The target is a BON domain-containing protein from Phenylobacterium.

Target sequence, possibly a single domain of the protein: MPELAIYPISDLRIRVEVQDRLRHTPGLDASDIEVKVDHCEVRLGGVVWSDADALRAVAVAVAVDGVKRVKNTLLVQAKRGGMGTGFLAP

Starting nanobody, numbered sequentially rather than by an antibody scheme: EVQLVESGGGQVETGGSLRLSCQASGSISSLEFVAWFRQRPGKEREFVATIKISDGSTTYGSSVKGRFTISRDNAKSTVYLQMNSLKPEDTAVYYCYAQSSEGSSWGQGTQVTVSS

Co-folded model of the target and the binder:
């Protein structure tokens, strides 16, 4: 059994699980979050709408089994949409 | 690898206060961030608070914001969680988590029980 195959499988599992947990985190818009994993280090990139959302995304990734570190490279931008904008039901 | 030991848990009445401590085996000044998580009965581990060591910035879970305060004392290699206005829903095992350039560590947890 080749022992060198362990790294890609672990990173893939971590990436998939981080992505899944972010998608299912209540109150977090994860649609613009990019997840990269290398040697069990998770790097979060892309865009979120508040500092609280950025730190929540980091906390989600931290809790995934096997993660050694989480690097936060998320850009925090002001909310889109504002008062006076109509909305539709889901 | 940094070792973390939580303390300060215990039983307290609704409306009361507790301060949890998380003592690191080495200096916390080299850590990237320290966080508190909790696991309530029958629930998954959830985020409570974090402090970024380089600039001291903090954030909180929505259920504790305004009631809990995370802080640090570099000289004592310790991070604190001040918990005020405690509710029965805050009953949980509280875990400290730290991340450095070399990896991450969890503490073993400390029980907090808030009675009615």

All structures and changes in binding described here are computed predictions, and none has been measured.

## Variant 1: position 104

The starting nanobody is the first parent sequence. What happens when its Ser104, in the CDR3 loop, changes to Ala?

Prediction: The substitution is predicted to weaken binding and is not kept. Ser104 only grazes the target's Val67 and Lys68, yet with Ala the nanobody cannot be placed reliably on the target. The lost hydroxyl may matter more than such light contact suggests.

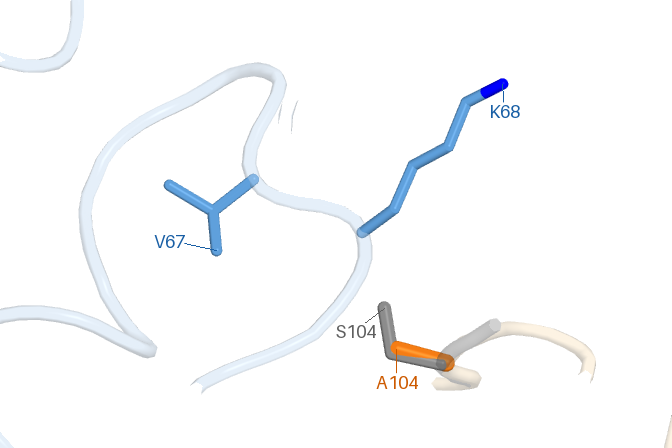
Ser104 to Ala, overlaid on the parent's pose, with the old side chain in gray, the new one in orange and the target's Val67 and Lys68 in blue. Each close-up shows one of several predicted models, with close polar atoms joined by dashes; the text goes by what most predictions agree on, which may be fewer bonds.

## Variant 2: position 56

How does Gly56 to Ser, in the binder's CDR2, affect the interaction?

Prediction: Predicted affinity is essentially unchanged, and Gly56 stays. Neither residue makes lasting contact with the target, so the added hydroxyl probably has little to gain or disturb.

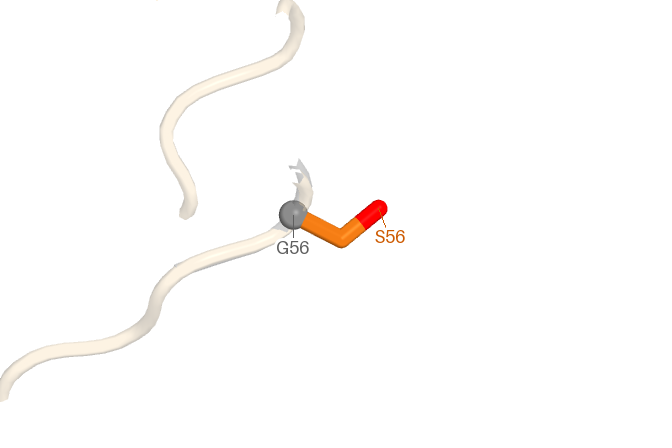
Gly56 to Ser, with the parent overlaid on the variant's pose and no target residue near enough to draw.

## Variant 3: position 33

What follows from changing Phe33 to Ser in the binder's CDR1?

Prediction: Predicted affinity decreases, so Phe33 remains. Its ring rests against Val58 on a target helix, whereas the Ser variant has no dependable binding geometry. A small polar side chain probably leaves this hydrophobic spot uncovered.

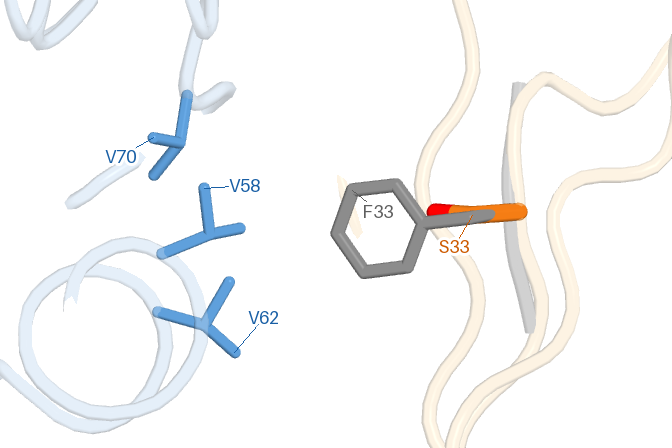
Phe33 to Ser, overlaid on the parent's pose, beside the target's Val58, Val62 and Val70.

## Variant 4: position 33

What if the binder's Phe33 changes to Val?

Prediction: Val is predicted to weaken binding and is dropped. The modelled complex becomes uncertain. Val is hydrophobic but much shorter than Phe, and may not reach the target's Val58 as the ring does.

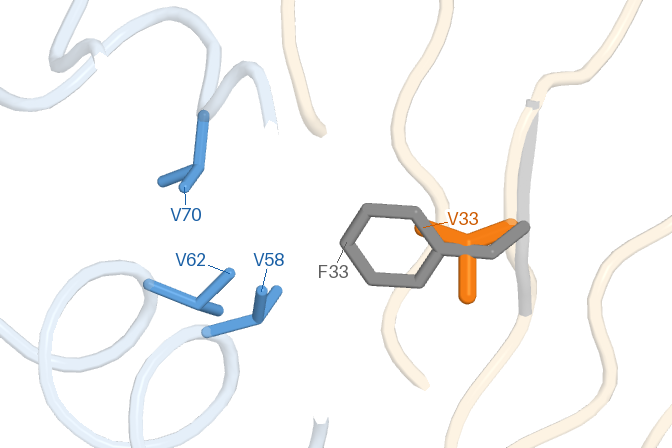
Phe33 to Val, placed on the parent's pose, near the target's Val58, Val62 and Val70.

## Variant 5: position 97

At the base of the binder's CDR3, what is the effect of Tyr97 to Trp?

Prediction: The parent sequence stands, because predicted affinity decreases. Tyr97 lies against Val62 on the target helix, while the Trp variant finds no well-defined position. The larger double ring may crowd the space available.

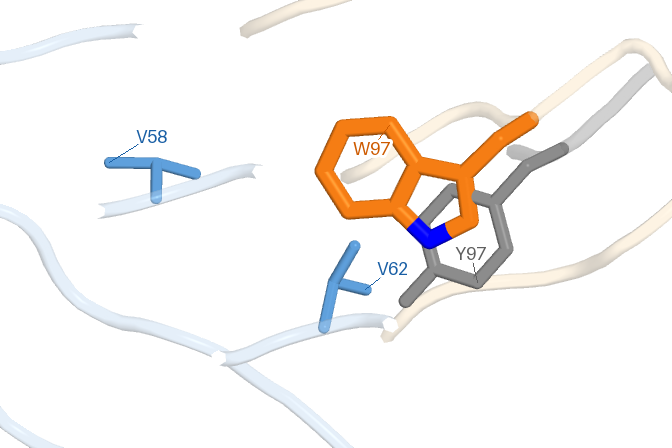
Tyr97 to Trp, with the target's Val58 and Val62.

## Variant 6: position 104

How does the nanobody respond to Ser104 to Gly?

Prediction: This substitution is predicted to weaken binding and is set aside. Ser's light touch on the target's Val67 and Lys68 gives way to an uncertain complex. Gly, like Ala, lacks the hydroxyl, and it may also loosen the loop.

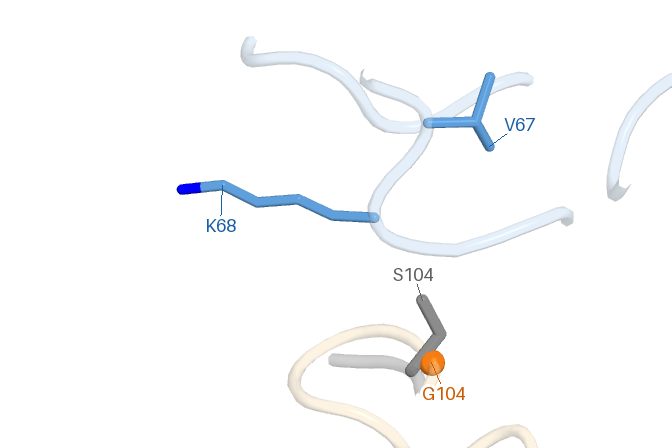
Ser104 to Gly, overlaid on the parent's pose, next to the target's Val67 and Lys68.

## Variant 7: position 50

What does Thr50 to Glu do in the binder's CDR2?

Prediction: With Glu, predicted affinity decreases, and Thr50 is retained. Thr sits against the target's Leu55, but the variant's placement is unreliable. A longer, charged side chain is probably a poor neighbour for leucine, which cannot compensate it for shedding water.

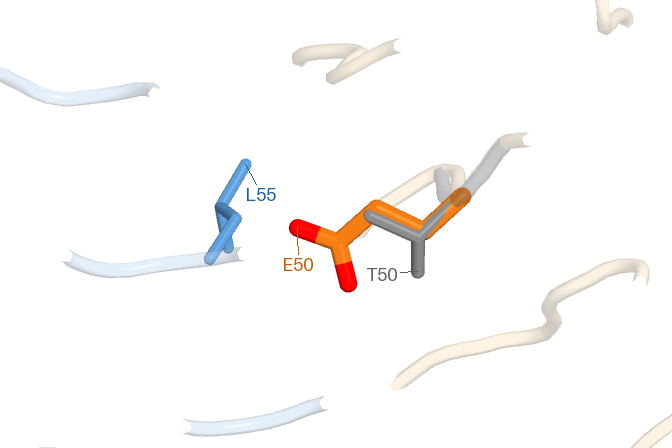
Thr50 to Glu, placed on the parent's pose, beside the target's Leu55.

## Variant 8: position 33

How does the binder fare with Phe33 to Leu?

Prediction: Leu is predicted to weaken binding, leaving the parent sequence in place. No convincing complex emerges. Taken with Ser and Val, this suggests that covering the target's Val58 depends on the ring's size and flat shape as well as its hydrophobicity.

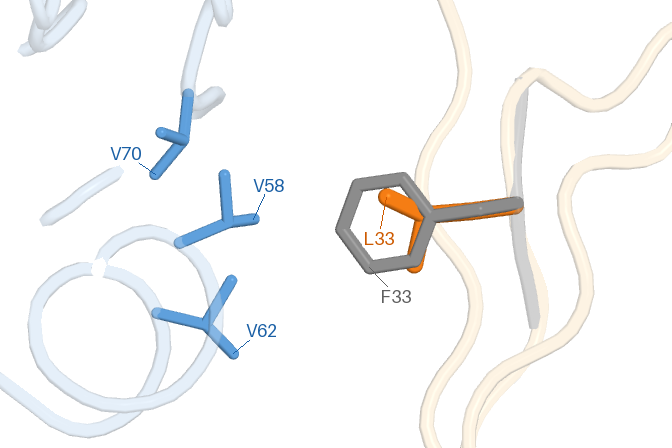
Phe33 to Leu, overlaid on the parent's pose, with the target's Val58, Val62 and Val70.

## Variant 9: position 99

What comes of changing Gln99 to Ile in the binder's CDR3?

Prediction: Predicted affinity decreases, and Gln99 stays. Gln lies along the target's Arg69 and hydrogen-bonds to the backbone of Val70, in a strand. Ile has no polar side-chain group to make that bond, which may be why the variant cannot be positioned with confidence.

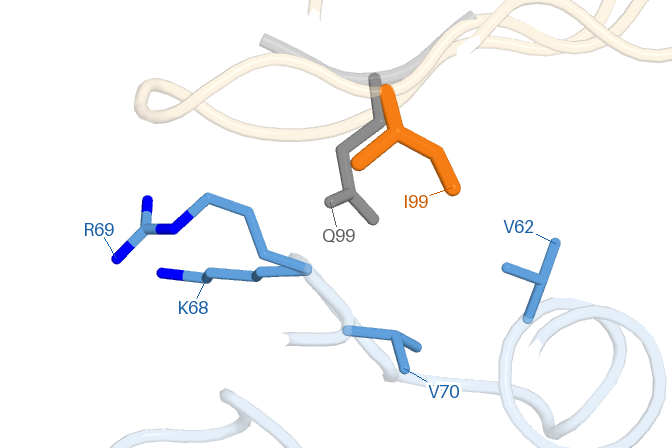
Gln99 to Ile, placed on the parent's pose, among the target's Val62, Lys68, Arg69 and Val70.

## Variant 10: position 50

What happens when the binder's Thr50 changes to Ser?

Prediction: The change is predicted to weaken binding and is not adopted. The modelled arrangement becomes doubtful. Ser keeps the hydroxyl but lacks Thr's methyl group, so together with Glu it suggests that the target's Leu55 favors a compact neighbour with some nonpolar surface.

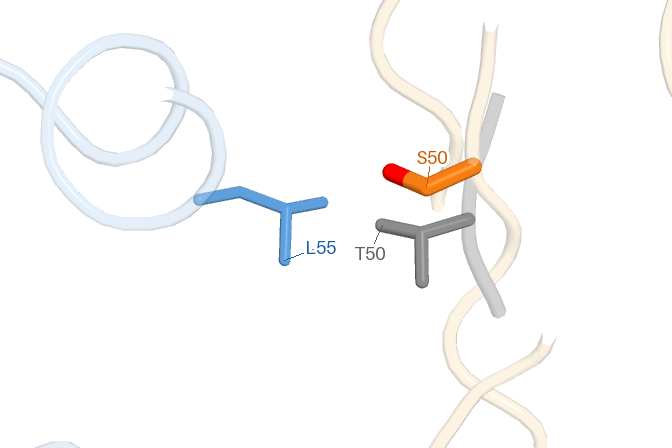
Thr50 to Ser, next to the target's Leu55.

## Variant 11: position 99

What is the effect of Gln99 to Leu in the nanobody?

Prediction: Predicted affinity decreases, so the parent sequence is kept. The variant has no settled position on the target. Leu is close to Gln in size but cannot reproduce its hydrogen bond to the target's Val70 backbone, pointing to the amide as the useful feature.

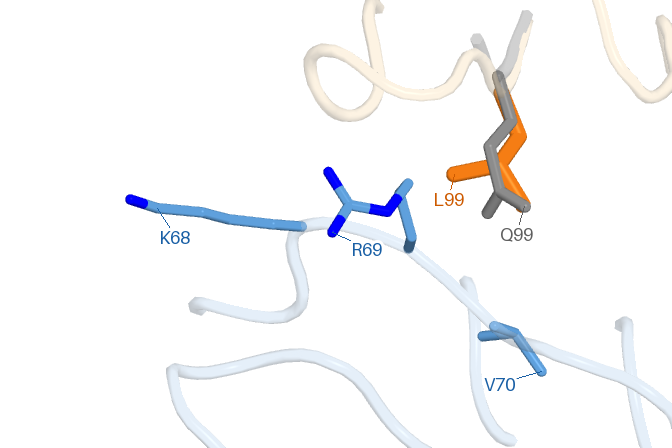
Gln99 to Leu, overlaid on the parent's pose, near the target's Lys68, Arg69 and Val70.

## Variant 12: position 102

How does Glu102 to Trp, in the binder's CDR3, change the interaction?

Prediction: Trp is predicted to weaken binding and is discarded. Glu102 only brushes the target's Arg69, and the variant gives no trustworthy complex. Lost charge attraction or added bulk could be responsible, but so slight a contact does not settle the cause.

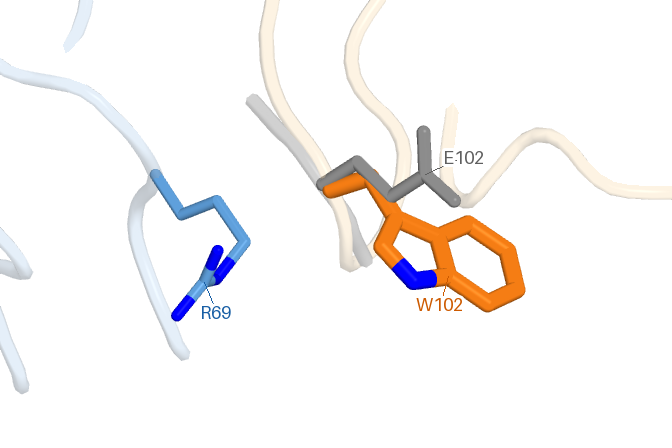
Glu102 to Trp, placed on the parent's pose, beside the target's Arg69.

## Variant 13: position 104

What if the binder's Ser104 changes to Asp?

Prediction: Predicted affinity decreases, and Ser104 remains. Although Ser skims the target's Val67 and positively charged Lys68, an acid here leaves the complex poorly defined. Ala, Gly and Asp all lack Ser's hydroxyl, a plausible shared explanation.

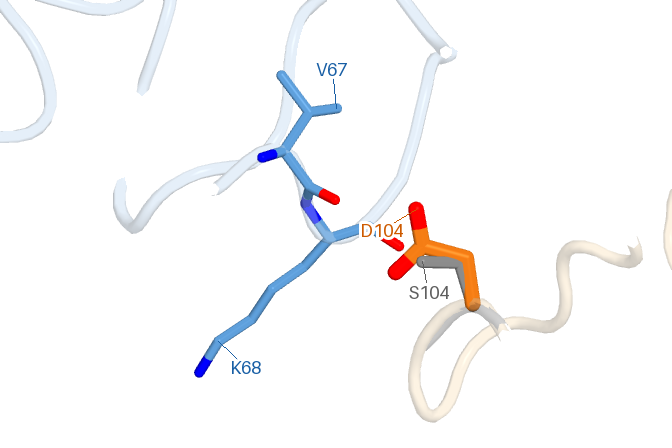
Ser104 to Asp, overlaid on the parent's pose, with the target's Val67 and Lys68.

## Variant 14: position 57

What follows from Ser57 to Leu in the binder's CDR2?

Prediction: The substitution is predicted to strengthen binding greatly, and this variant becomes the parent sequence. Ser57 has no consistent target contact, whereas Leu reaches the target's helical residues Asp51, Ala52 and Leu55. Its longer nonpolar side chain probably extends the hydrophobic interface along the helix.

Elsewhere, the binder's Thr59 now meets the target's Arg56, and the backbone of the binder's Arg45 hydrogen-bonds to the target's Arg21.

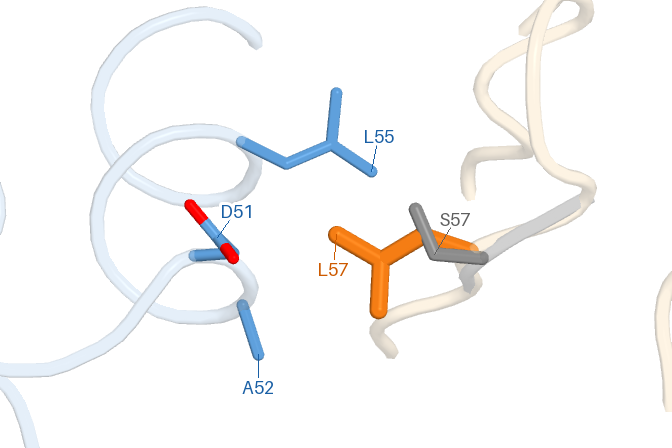
Ser57 to Leu, with the parent overlaid on the variant's pose, beside the target's Asp51, Ala52 and Leu55.

## Variant 15: position 97

With Leu57 in place, what does the binder's Tyr97 to Ile do?

Prediction: Predicted affinity increases sharply, and the new parent sequence carries both Leu57 and Ile97. Tyr and Ile each contact the target's Val62, so the difference may lie in fit. A compact aliphatic side chain could let the surfaces settle together where a bulky ring, Tyr or Trp, does not.

Other contacts shift too. The binder's Arg45 trades its backbone hydrogen bond to the target's Arg21 for a salt bridge with Asp65. The binder's Phe47 and Gln99 gain packing against the target's Val60 and Val70, respectively, while its Phe37 loses contact with Val62. The binder's Glu44 also no longer sits near the target's like-charged Glu17.

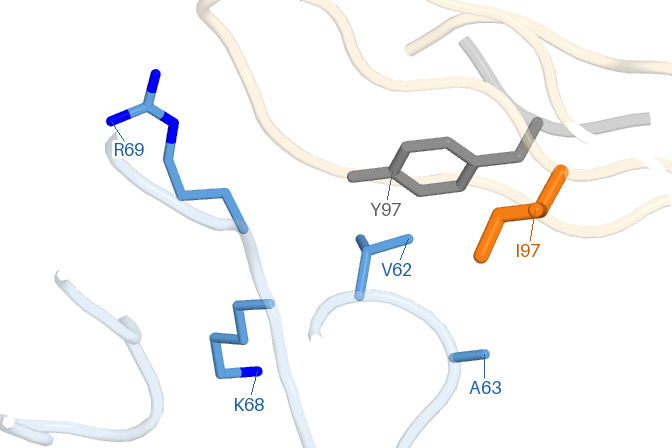
Tyr97 to Ile, with the target's Val62, Ala63, Lys68 and Arg69.

## Variant 16: position 103

How does this parent sequence respond to Gly103 to Gln in CDR3?

Prediction: Predicted affinity stays about level, and Gly103 is kept. Both residues merely graze the target's Lys68 and Arg69, so the added amide apparently finds no useful partner. The binder's Phe47 loses its contact with the target's Val60, with little apparent consequence.

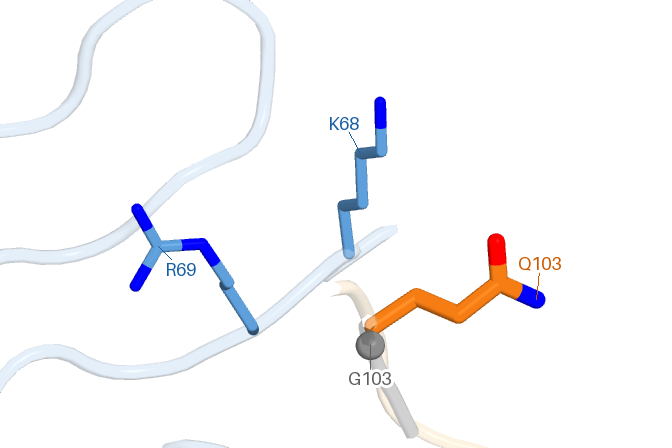
Gly103 to Gln, near the target's Lys68 and Arg69.

## Variant 17: position 99

What does Gln99 to Leu do in a binder that carries Leu57 and Ile97?

Prediction: It is predicted to weaken binding severely and is not kept. Here Gln99 nestles against the target's Arg69 and Val70 and hydrogen-bonds to the Val70 backbone, while the Leu variant cannot be placed reliably. Added hydrophobic packing elsewhere apparently does not compensate for losing this polar anchor.

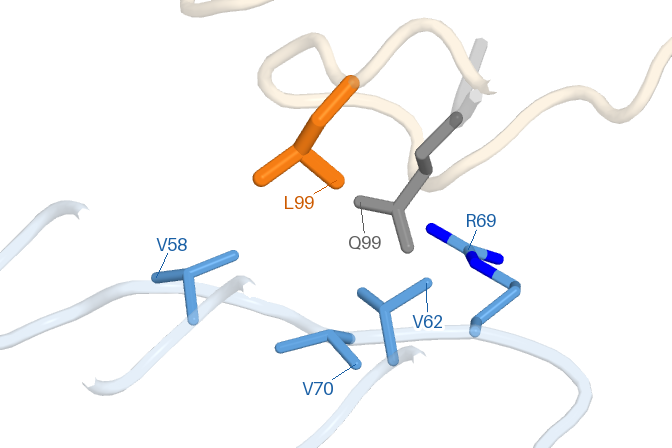
Gln99 to Leu, with the target's Val58, Val62, Arg69 and Val70.

## What this target wants from a binder

The best design overall is variant 15, which combines Ser57 to Leu with Tyr97 to Ile. Its modelled interface is confident, and its predicted affinity is far higher than that of the starting nanobody.

Final sequence: EVQLVESGGGQVETGGSLRLSCQASGSISSLEFVAWFRQRPGKEREFVATIKISDGLTTYGSSVKGRFTISRDNAKSTVYLQMNSLKPEDTAVYYCIAQSSEGSSWGQGTQVTVSS

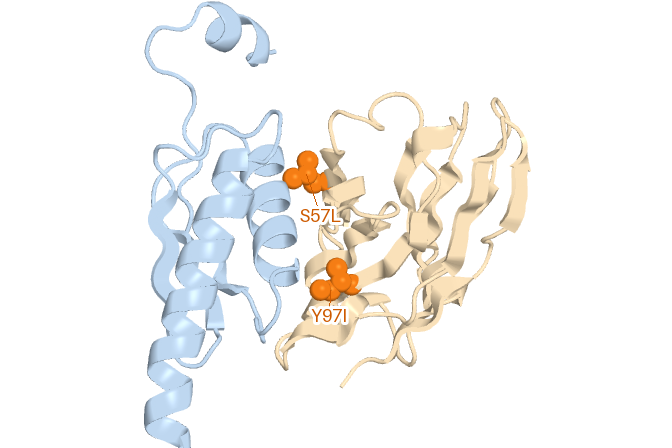
The whole final complex, with the target in pale blue, the binder in pale orange and the substituted Leu57 and Ile97 side chains as orange spheres.

The predictions favor close hydrophobic coverage of the target helix spanning Asp51 to Ala63. On the binder, that means leucine at 57 and compact threonine at 50, both against the target's Leu55, an aromatic ring at 33 over Val58, Ala59 and Val62, and isoleucine at 97 against Val62. The binder's Phe37, Phe47, Lys52, Thr59 and Trp106 complete this surface, though they were not varied.

Around that core, the predictions favor specific polar partners. The binder's Gln99 and Ser104 hydrogen-bond to the target backbone at Val70 and Lys68, respectively, favoring an amide at 99 and a hydroxyl at 104. Among other unvaried binder residues, Glu32, Glu44 and Arg45 form salt bridges with the target's Arg69, Arg21 and Asp65, while Thr59 and the Tyr60 backbone hydrogen-bond to the target's Arg56.

The predictions argue against smaller side chains at binder position 33, Glu or Ser at 50, bulky rings at 97, purely nonpolar residues at 99, Trp at 102, and Ala, Gly or Asp at 104. Ser at 56 and Gln at 103 appear tolerated but offer no clear predicted gain.